Sequence variants of a minibinder against an L,D-TPase catalytic domain-containing protein

The target was an L,D-TPase catalytic domain-containing protein from Alphaproteobacteria.

Target sequence: MRPASGHRLRLTAACLLGLALAPAAGQTALADSRPPLPAMGPSLRKTVAFSTQEKTGTIIIRKQEKALYLVTGKGEALRYRISVGRDGFGWTGTVQVGAKTEWPAWRPPREMRARQPELPDMVPSGPYNPLGARALYLLRDGRDTLYRIHGTNDPSGVGFDGTSGCFRLTNTDVIDLFRRVPVGTKVVVQ

Starting binder sequence: MKFGKNKKNNYYFYVILDGKPVFFYAPMDKKKFKKLKKFLKKRKDKLKTIESVFELQDEFEKQQ

Modelled complex:
């Protein structure tokens, strides 16, 4: 079930001024209306031996391993460390990357907003947006699964059990994966 | 809005949303993709969020 179409305008609060206001010295940054970029986090990608019958370019997510594999062929894959949020724990199956975007806005699902009514309808990109630098949106049979492969606003937790989000990478790693993954990529969630 | 093909008839389109290109997968043959292209062009005013584009793709599939 999708949220009702909203007249949800983008939040735009870009301010390029970084000047200080409080002390006479002029080094105090203004109350900066531009949110800071989220931390990139480390690269946790490794090339590994990986035997599979899946074709080159397939993503395989192994939730218990907290790992995402991008099959590269010749018995190898790129392995990325991930966190699996509570929204991703009970789910397995085969899906496709239906859309992908840089610096996404986050629109919490209707079900999540019902549980937490204080959540806004939309969070713009920035330090409070849990999707971080990239999002890949997963479809099954043409329908939005509401699951995402995405970055983070808190990279220190990647590789451990998470508290939110579906499949979370550091921003460094999701940027790298994003460059390699076209829409239509098969994703096997195990 | 632009429409394209990757290798081996892997069709896609993209829409500018919030000033950024967003790419969408279109899992269909060439004939069906031409129909999708016409369907979306008539509904440009509804292409505002990733979610709304997914809804339109689902609506298109139900009409096929």
């Amino acid at each position: 079930m999708r949220p009702a179409s909203g007249h949800r305008l983008r939040l735009t609060a870009a301010c390029l001024l970084g000047l200080a206001l409080a002390p006479a010295a002029g080094q105090t940054a203004l109350a900066d209306s531009r949110p800071p970029l989220p931390a990139m986090g480390p690269s946790l990608r490794k090339t590994v031996a990986f035997s599979t019958q899946e074709k080159t370019g397939t993503i395989i997510i192994r939730k218990q391993e907290k790992a995402l594999y991008l099959v590269t062929g010749k018995g190898e894959a790129l392995r990325y460390r991930i966190s699996v949020g509570r929204d991703g724990f009970g789910w397995t199956g085969t899906v496709q990357v239906g859309a992908k975007t840089e610096w996404p806005a986050w629109r919490p699902p209707r079900e999540m907003r019902a549980r937490q009514p204080e959540l806004p309808d939309m969070v713009p990109s920035g330090p409070y947006n849990p999707l971080g630098a990239r999002a890949l949106y997963l479809l099954r049979d043409g329908r939005d699964t509401l699951y995402r492969i995405h970055g983070t606003n808190d990279p220190s937790g990647v590789g451990f059990d998470g508290t939110s989000g579906c499949f979370r990478l550091t921003n460094t790693d999701v940027i790298d994966l994003f460059r390699r993954v076209p829409v239509g990529t098969k994703v096997v969630v195990q | 809005m632009k429409f394209g093909k990757n290798k081996k008839n892997n069709y896609y389109f993209y829409v500018i949303l919030d000033g950024k290109p967003v790419f969408f997968y279109a899992p269909m043959d060439k004939k069906k993709f031409k129909k999708l292209k016409k369907f979306l062009k008539k509904r440009k005013d509804k292409l505002k969020t990733i979610e709304s584009v997914f809804e339109l793709q689902d609506e298109f599939e139900k009409q096929q």

All structures and effects on binding described here were computed, not measured.

The first mutant carried Y25A in strand 3 of the binder, where Tyr25 lay against target Gln96, Gly98, Val183 and Gly184 and formed a backbone hydrogen bond with Gly98. The edit was predicted to diminish binding sharply, and no reliable complex was obtained. In this sequence, the ring's broad contact probably helped hold the strand in place. The starting design remained the current lead.

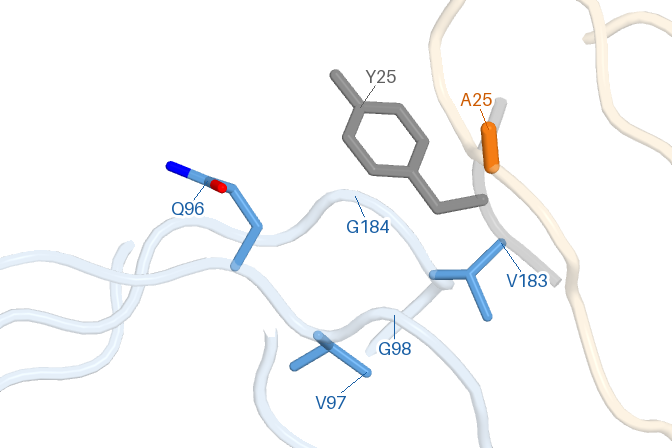
Y25A overlaid on the starting pose near target Gln96, Gly98, Val183 and Gly184, with the old side chain gray, the new one orange and target residues blue. Dashes in these pictures mark polar contacts in a single prediction; some don't hold up in repeat predictions, and the text doesn't count them.

F24Y added a hydroxyl to the neighboring binder residue, Phe24, which rested on target Ala99. This too was predicted to diminish binding greatly, and it was dropped. The mutant could not be placed with confidence, possibly because a polar group was poorly accommodated at this nonpolar contact.

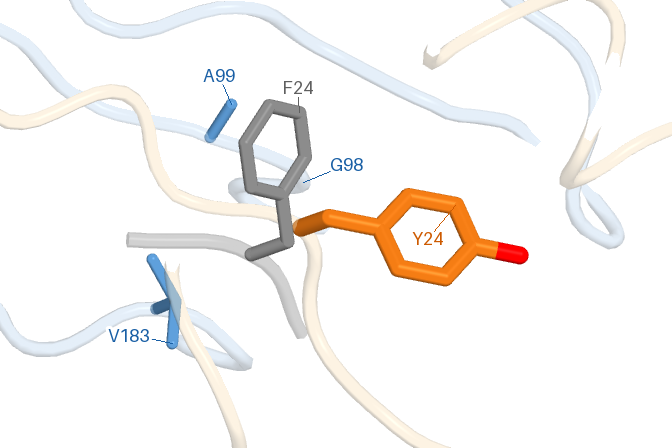
F24Y overlaid on the starting pose, with target Gly98, Ala99 and Val183.

D18E lengthened an acidic binder loop residue that had no consistent contact with the target. The edit was predicted to diminish binding and was not kept. The binder's position became uncertain, and the contacts offered no explanation.

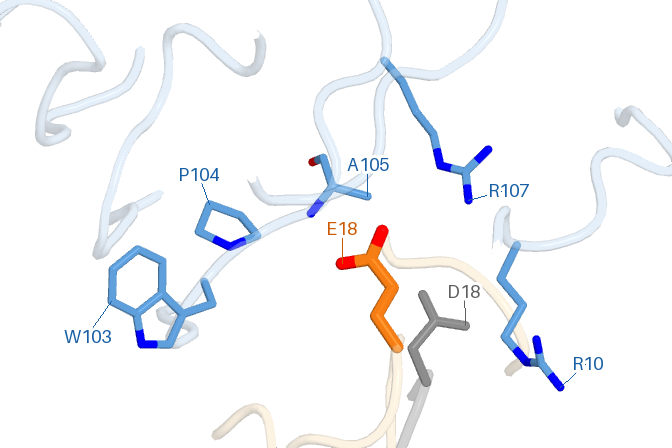
D18E overlaid on the starting pose, with target Trp103, Pro104, Ala105 and Arg107.

K8N replaced Lys8, another binder loop residue without a stable partner on the target. It was predicted to boost binding, and the mutant became the current lead. Asn8 only grazed target Pro182, but the binder shifted on the target. The gain may have come from that repositioning or from removing a positive charge, rather than from so faint a contact.

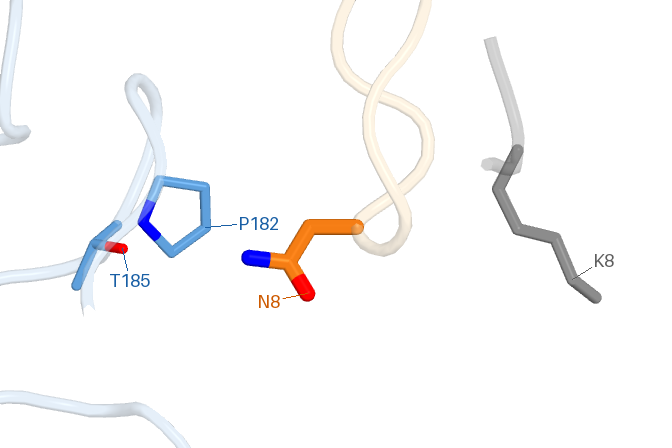
K8N near target Pro182 and Thr185, with the earlier binder overlaid on the new pose.

The next mutant added N6T, P21K and D58Q. In binder strand 1, Asn6 had hydrogen-bonded to the backbone of target Val183. Pro21 in strand 3 had made no lasting contact, and Asp58 in helix 2 had formed a salt bridge with target Arg143. Together the edits were predicted to boost binding substantially, and all three were carried forward.

Thr6 lightly brushed target Pro182 and Val183, Lys21 made a backbone hydrogen bond to target Thr101, and Gln58 bonded to the backbone of target Gly142 while lying against Arg143. Elsewhere, binder Lys20 gained packing against target Trp103, and binder Ile50 lost contact with target Thr101. Proline lacks a backbone NH and fits strands poorly, so its removal plausibly improved pairing with the target, although no edit was tested alone here.

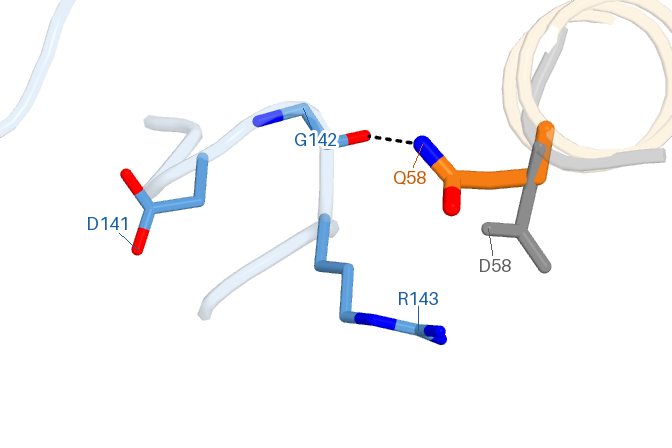
D58Q with target Asp141, Gly142 and Arg143.

Y25A was then made in the current lead, again removing the ring that covered target Gln96, Gly98, Val183 and Gly184. In this background it was predicted to boost binding, and it was retained. Ala25 preserved the backbone hydrogen bond with target Gly98 and still contacted Gly98 and Val183. The intervening edits had perhaps secured the strand well enough to make the ring dispensable, though the contacts did not show why alanine was preferred.

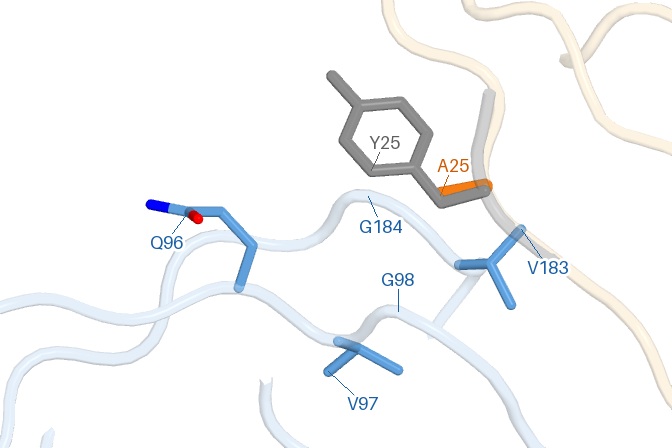
Y25A with target Gln96, Gly98, Val183 and Gly184.

F23I altered binder Phe23, whose contact with the target was a main-chain hydrogen bond to Lys100. The edit was predicted to diminish binding markedly and was discarded. Ile23 kept that bond and added packing against Lys100. Binder Lys20 also reached target Pro104 and Ser125, and binder Gln57 bonded to the backbone of target Gly98. However, binder Phe24 lost target Ala99, and binder Ala25 lost both its hydrogen bond and its packing with Gly98. The branched side chain may have displaced this end of the strand, at a cost the new contacts did not repay.

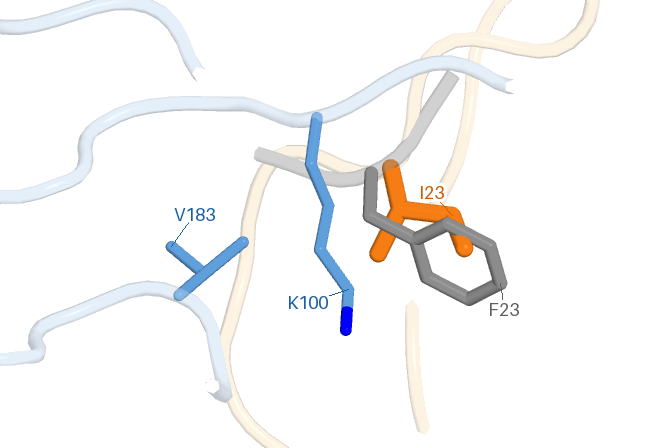
F23I with target Lys100 and Val183.

T6N restored the original residue at binder position 6, where threonine made only marginal contact with target Pro182. The reversion was predicted to diminish binding steeply, so Thr6 stayed. No dependable pose emerged. Threonine's preference for strands may have supported the binder's fold in this particular sequence, since its slight contact could hardly explain the effect.

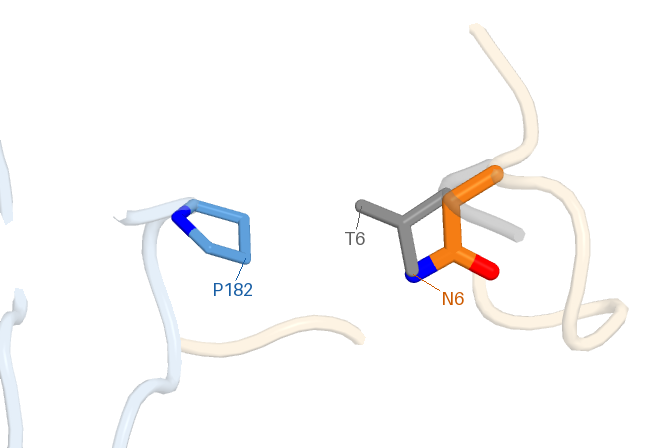
T6N overlaid on the current lead's pose beside target Pro182.

In binder helix 2, F54Q replaced a ring that nestled among target Gly98, Ala99, Tyr137, Leu139 and Asp144. It was predicted to diminish binding, leaving the current lead unchanged. Gln54 merely skimmed the last four of these residues. A flexible polar side chain probably filled this largely nonpolar patch less well than phenylalanine.

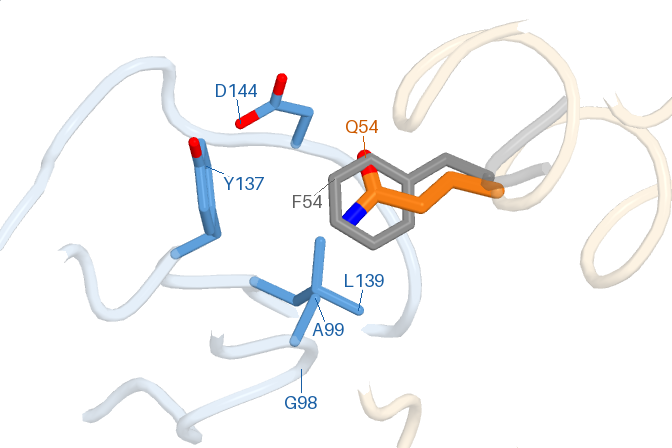
F54Q with target Gly98, Ala99, Tyr137, Leu139 and Asp144.

Another mutant combined K21P, F54Q and Q58D. These edits affected the backbone bond from binder Lys21 to target Thr101, the packing of binder Phe54, and the bond from binder Gln58 to target Gly142. The combination was predicted to diminish binding severely and was set aside. It gave no trustworthy complex. The loss exceeded that from F54Q alone, suggesting that Lys21, Gln58 or both contributed to the interface.

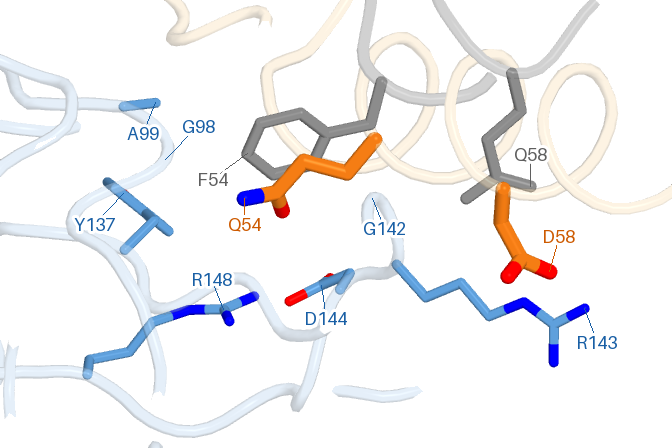
F54Q and Q58D with target Ala99, Tyr137, Gly142, Arg143 and Asp144.

T6N, K7R and F23D were tested together. In the binder, Thr6 had grazed target Pro182, Lys7 had lacked a regular partner, and Phe23 had paired with the backbone of target Lys100. Binding was predicted to stay essentially unchanged, and the current lead was kept.

Asn6 packed against target Pro182, as did binder Asn8, and Asn6 also bonded to the backbone of target Val183. Arg7 hydrogen-bonded to the backbones of target Arg179 and Arg180, while Asp23 maintained the Lys100 bond and touched Val183. Because T6N alone had been costly, K7R, F23D or both apparently compensated, perhaps through the arginine's new bonds. An aromatic residue at position 23 was evidently not essential in this setting.

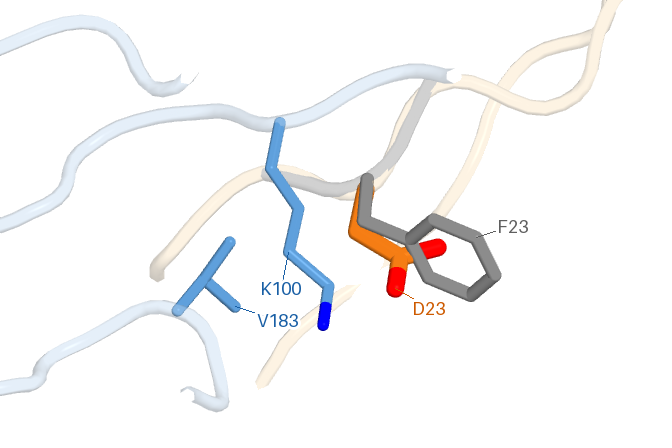
F23D with target Lys100 and Val183.

F23Q, F24Y and F54Y made three binder phenylalanines more polar. They had contacted, respectively, target Lys100, Ala99 and the patch around Tyr137 and Leu139. This set was predicted to diminish binding strongly and was not adopted. The binder had no well-defined placement. F24Y, already unfavorable in the starting design, was a plausible contributor, but the three effects could not be separated.

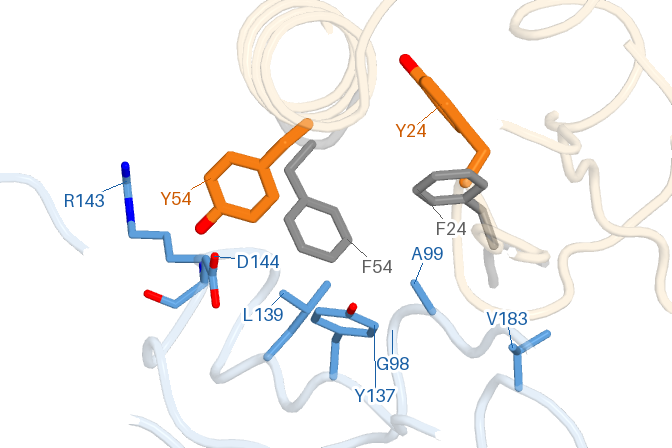
F54Y and F24Y overlaid on the current lead's pose, with target Ala99, Tyr137, Leu139 and Asp144.

V22D, F23E and Q58W changed binder Val22, which leaned on target Thr101, along with the residues bonded to target Lys100 and Gly142. The edits were predicted to diminish binding by a wide margin, and none was kept. Without a credible pose, the cause remained open. Adjacent acidic residues may have destabilized strand 3, or tryptophan may have been too bulky beside the target's Gly142 loop.

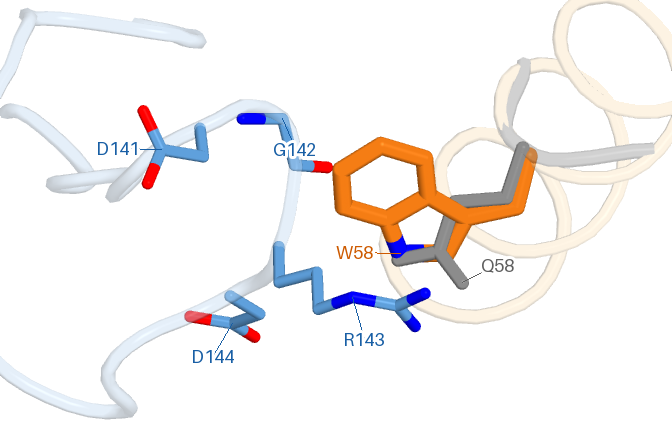
Q58W overlaid on the current lead's pose, with target Asp141, Gly142, Arg143 and Asp144.

A further mutant carried V22Y, A25Y and Q58T, at binder positions that had touched target Thr101, Gly98 with Val183, and Gly142, respectively. These edits were predicted to diminish binding greatly, and the current lead stood. Tyr22 retained target Thr101, reached Tyr137 and bonded to the backbone of Ala105, while Tyr25 kept the alanine's contacts and added target Gly184. Binder Asn10 and Asp18 gained contacts with target Val183 and Ala105, respectively. Thr58, however, scarcely reached Gly142, and binder Phe54 lost Gly98. The two rings may have crowded the interface, or the lost hydrogen bond at position 58 may have outweighed the additions.

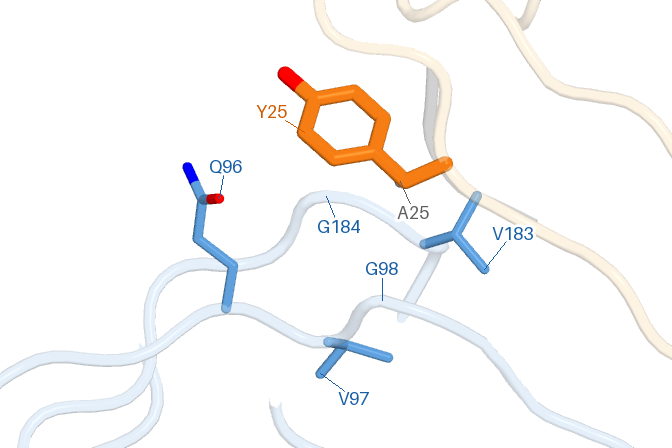
A25Y with target Gln96, Gly98, Val183 and Gly184.

V22L, F24D and T49K replaced binder residues that rested on target Thr101, Ala99 and Arg107, respectively. They were predicted to diminish binding sharply and were rejected. No convincing complex was modelled. A carboxylate against Ala99 and a lysine near positively charged Arg107 were both likely liabilities, although neither was isolated.

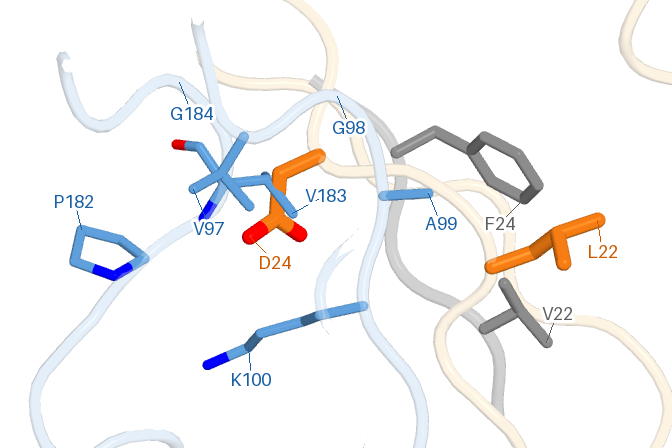
F24D and V22L overlaid on the current lead's pose, with target Gly98, Ala99, Lys100 and Val183.

The best design overall carried N6T, K8N, P21K, Y25A and D58Q. Together these edits were predicted to boost binding greatly over the start, and the interface was modelled with confidence.

Final binder sequence: MKFGKTKNNNYYFYVILDGKKVFFAAPMDKKKFKKLKKFLKKRKDKLKTIESVFELQQEFEKQQ

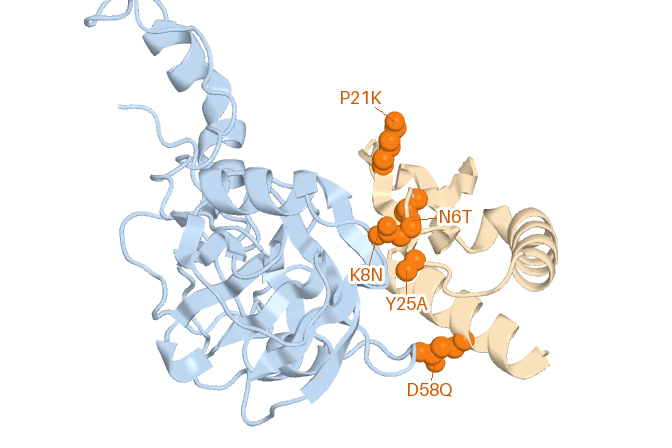
The whole final complex, with the target pale blue, the binder pale orange and side chains that differ from the start shown as orange spheres.

The predictions favored a binder whose strand 3 paired with the target's backbone, with binder positions 21, 23 and 25 hydrogen-bonded to target Thr101, Lys100 and Gly98. The preferred strand had lysine rather than proline at 21, a compact valine at 22, and phenylalanines at 23 and 24, the latter against target Ala99. Alanine was favored at 25 only once the other retained edits were present. In helix 2, the predictions favored a nonpolar ring at 54 against target Tyr137 and Leu139, accompanied by a glutamine at 58 long enough to bond to target Gly142. Threonine at 6 and asparagine at 8 were preferred despite minimal contact. The final model also placed binder Asp18 in a salt bridge with target Arg107, and binder Lys20, Thr49 and Ile50 against target Trp103, Arg107 and Tyr137, respectively.

The predictions disfavored polar replacements at binder positions 24 and 54, isoleucine at 23, glutamate at 18 in the starting design, and the combinations that enlarged or charged position 22. Extra contacts did not improve predicted binding when they came at the expense of hydrogen bonds to the target's backbone.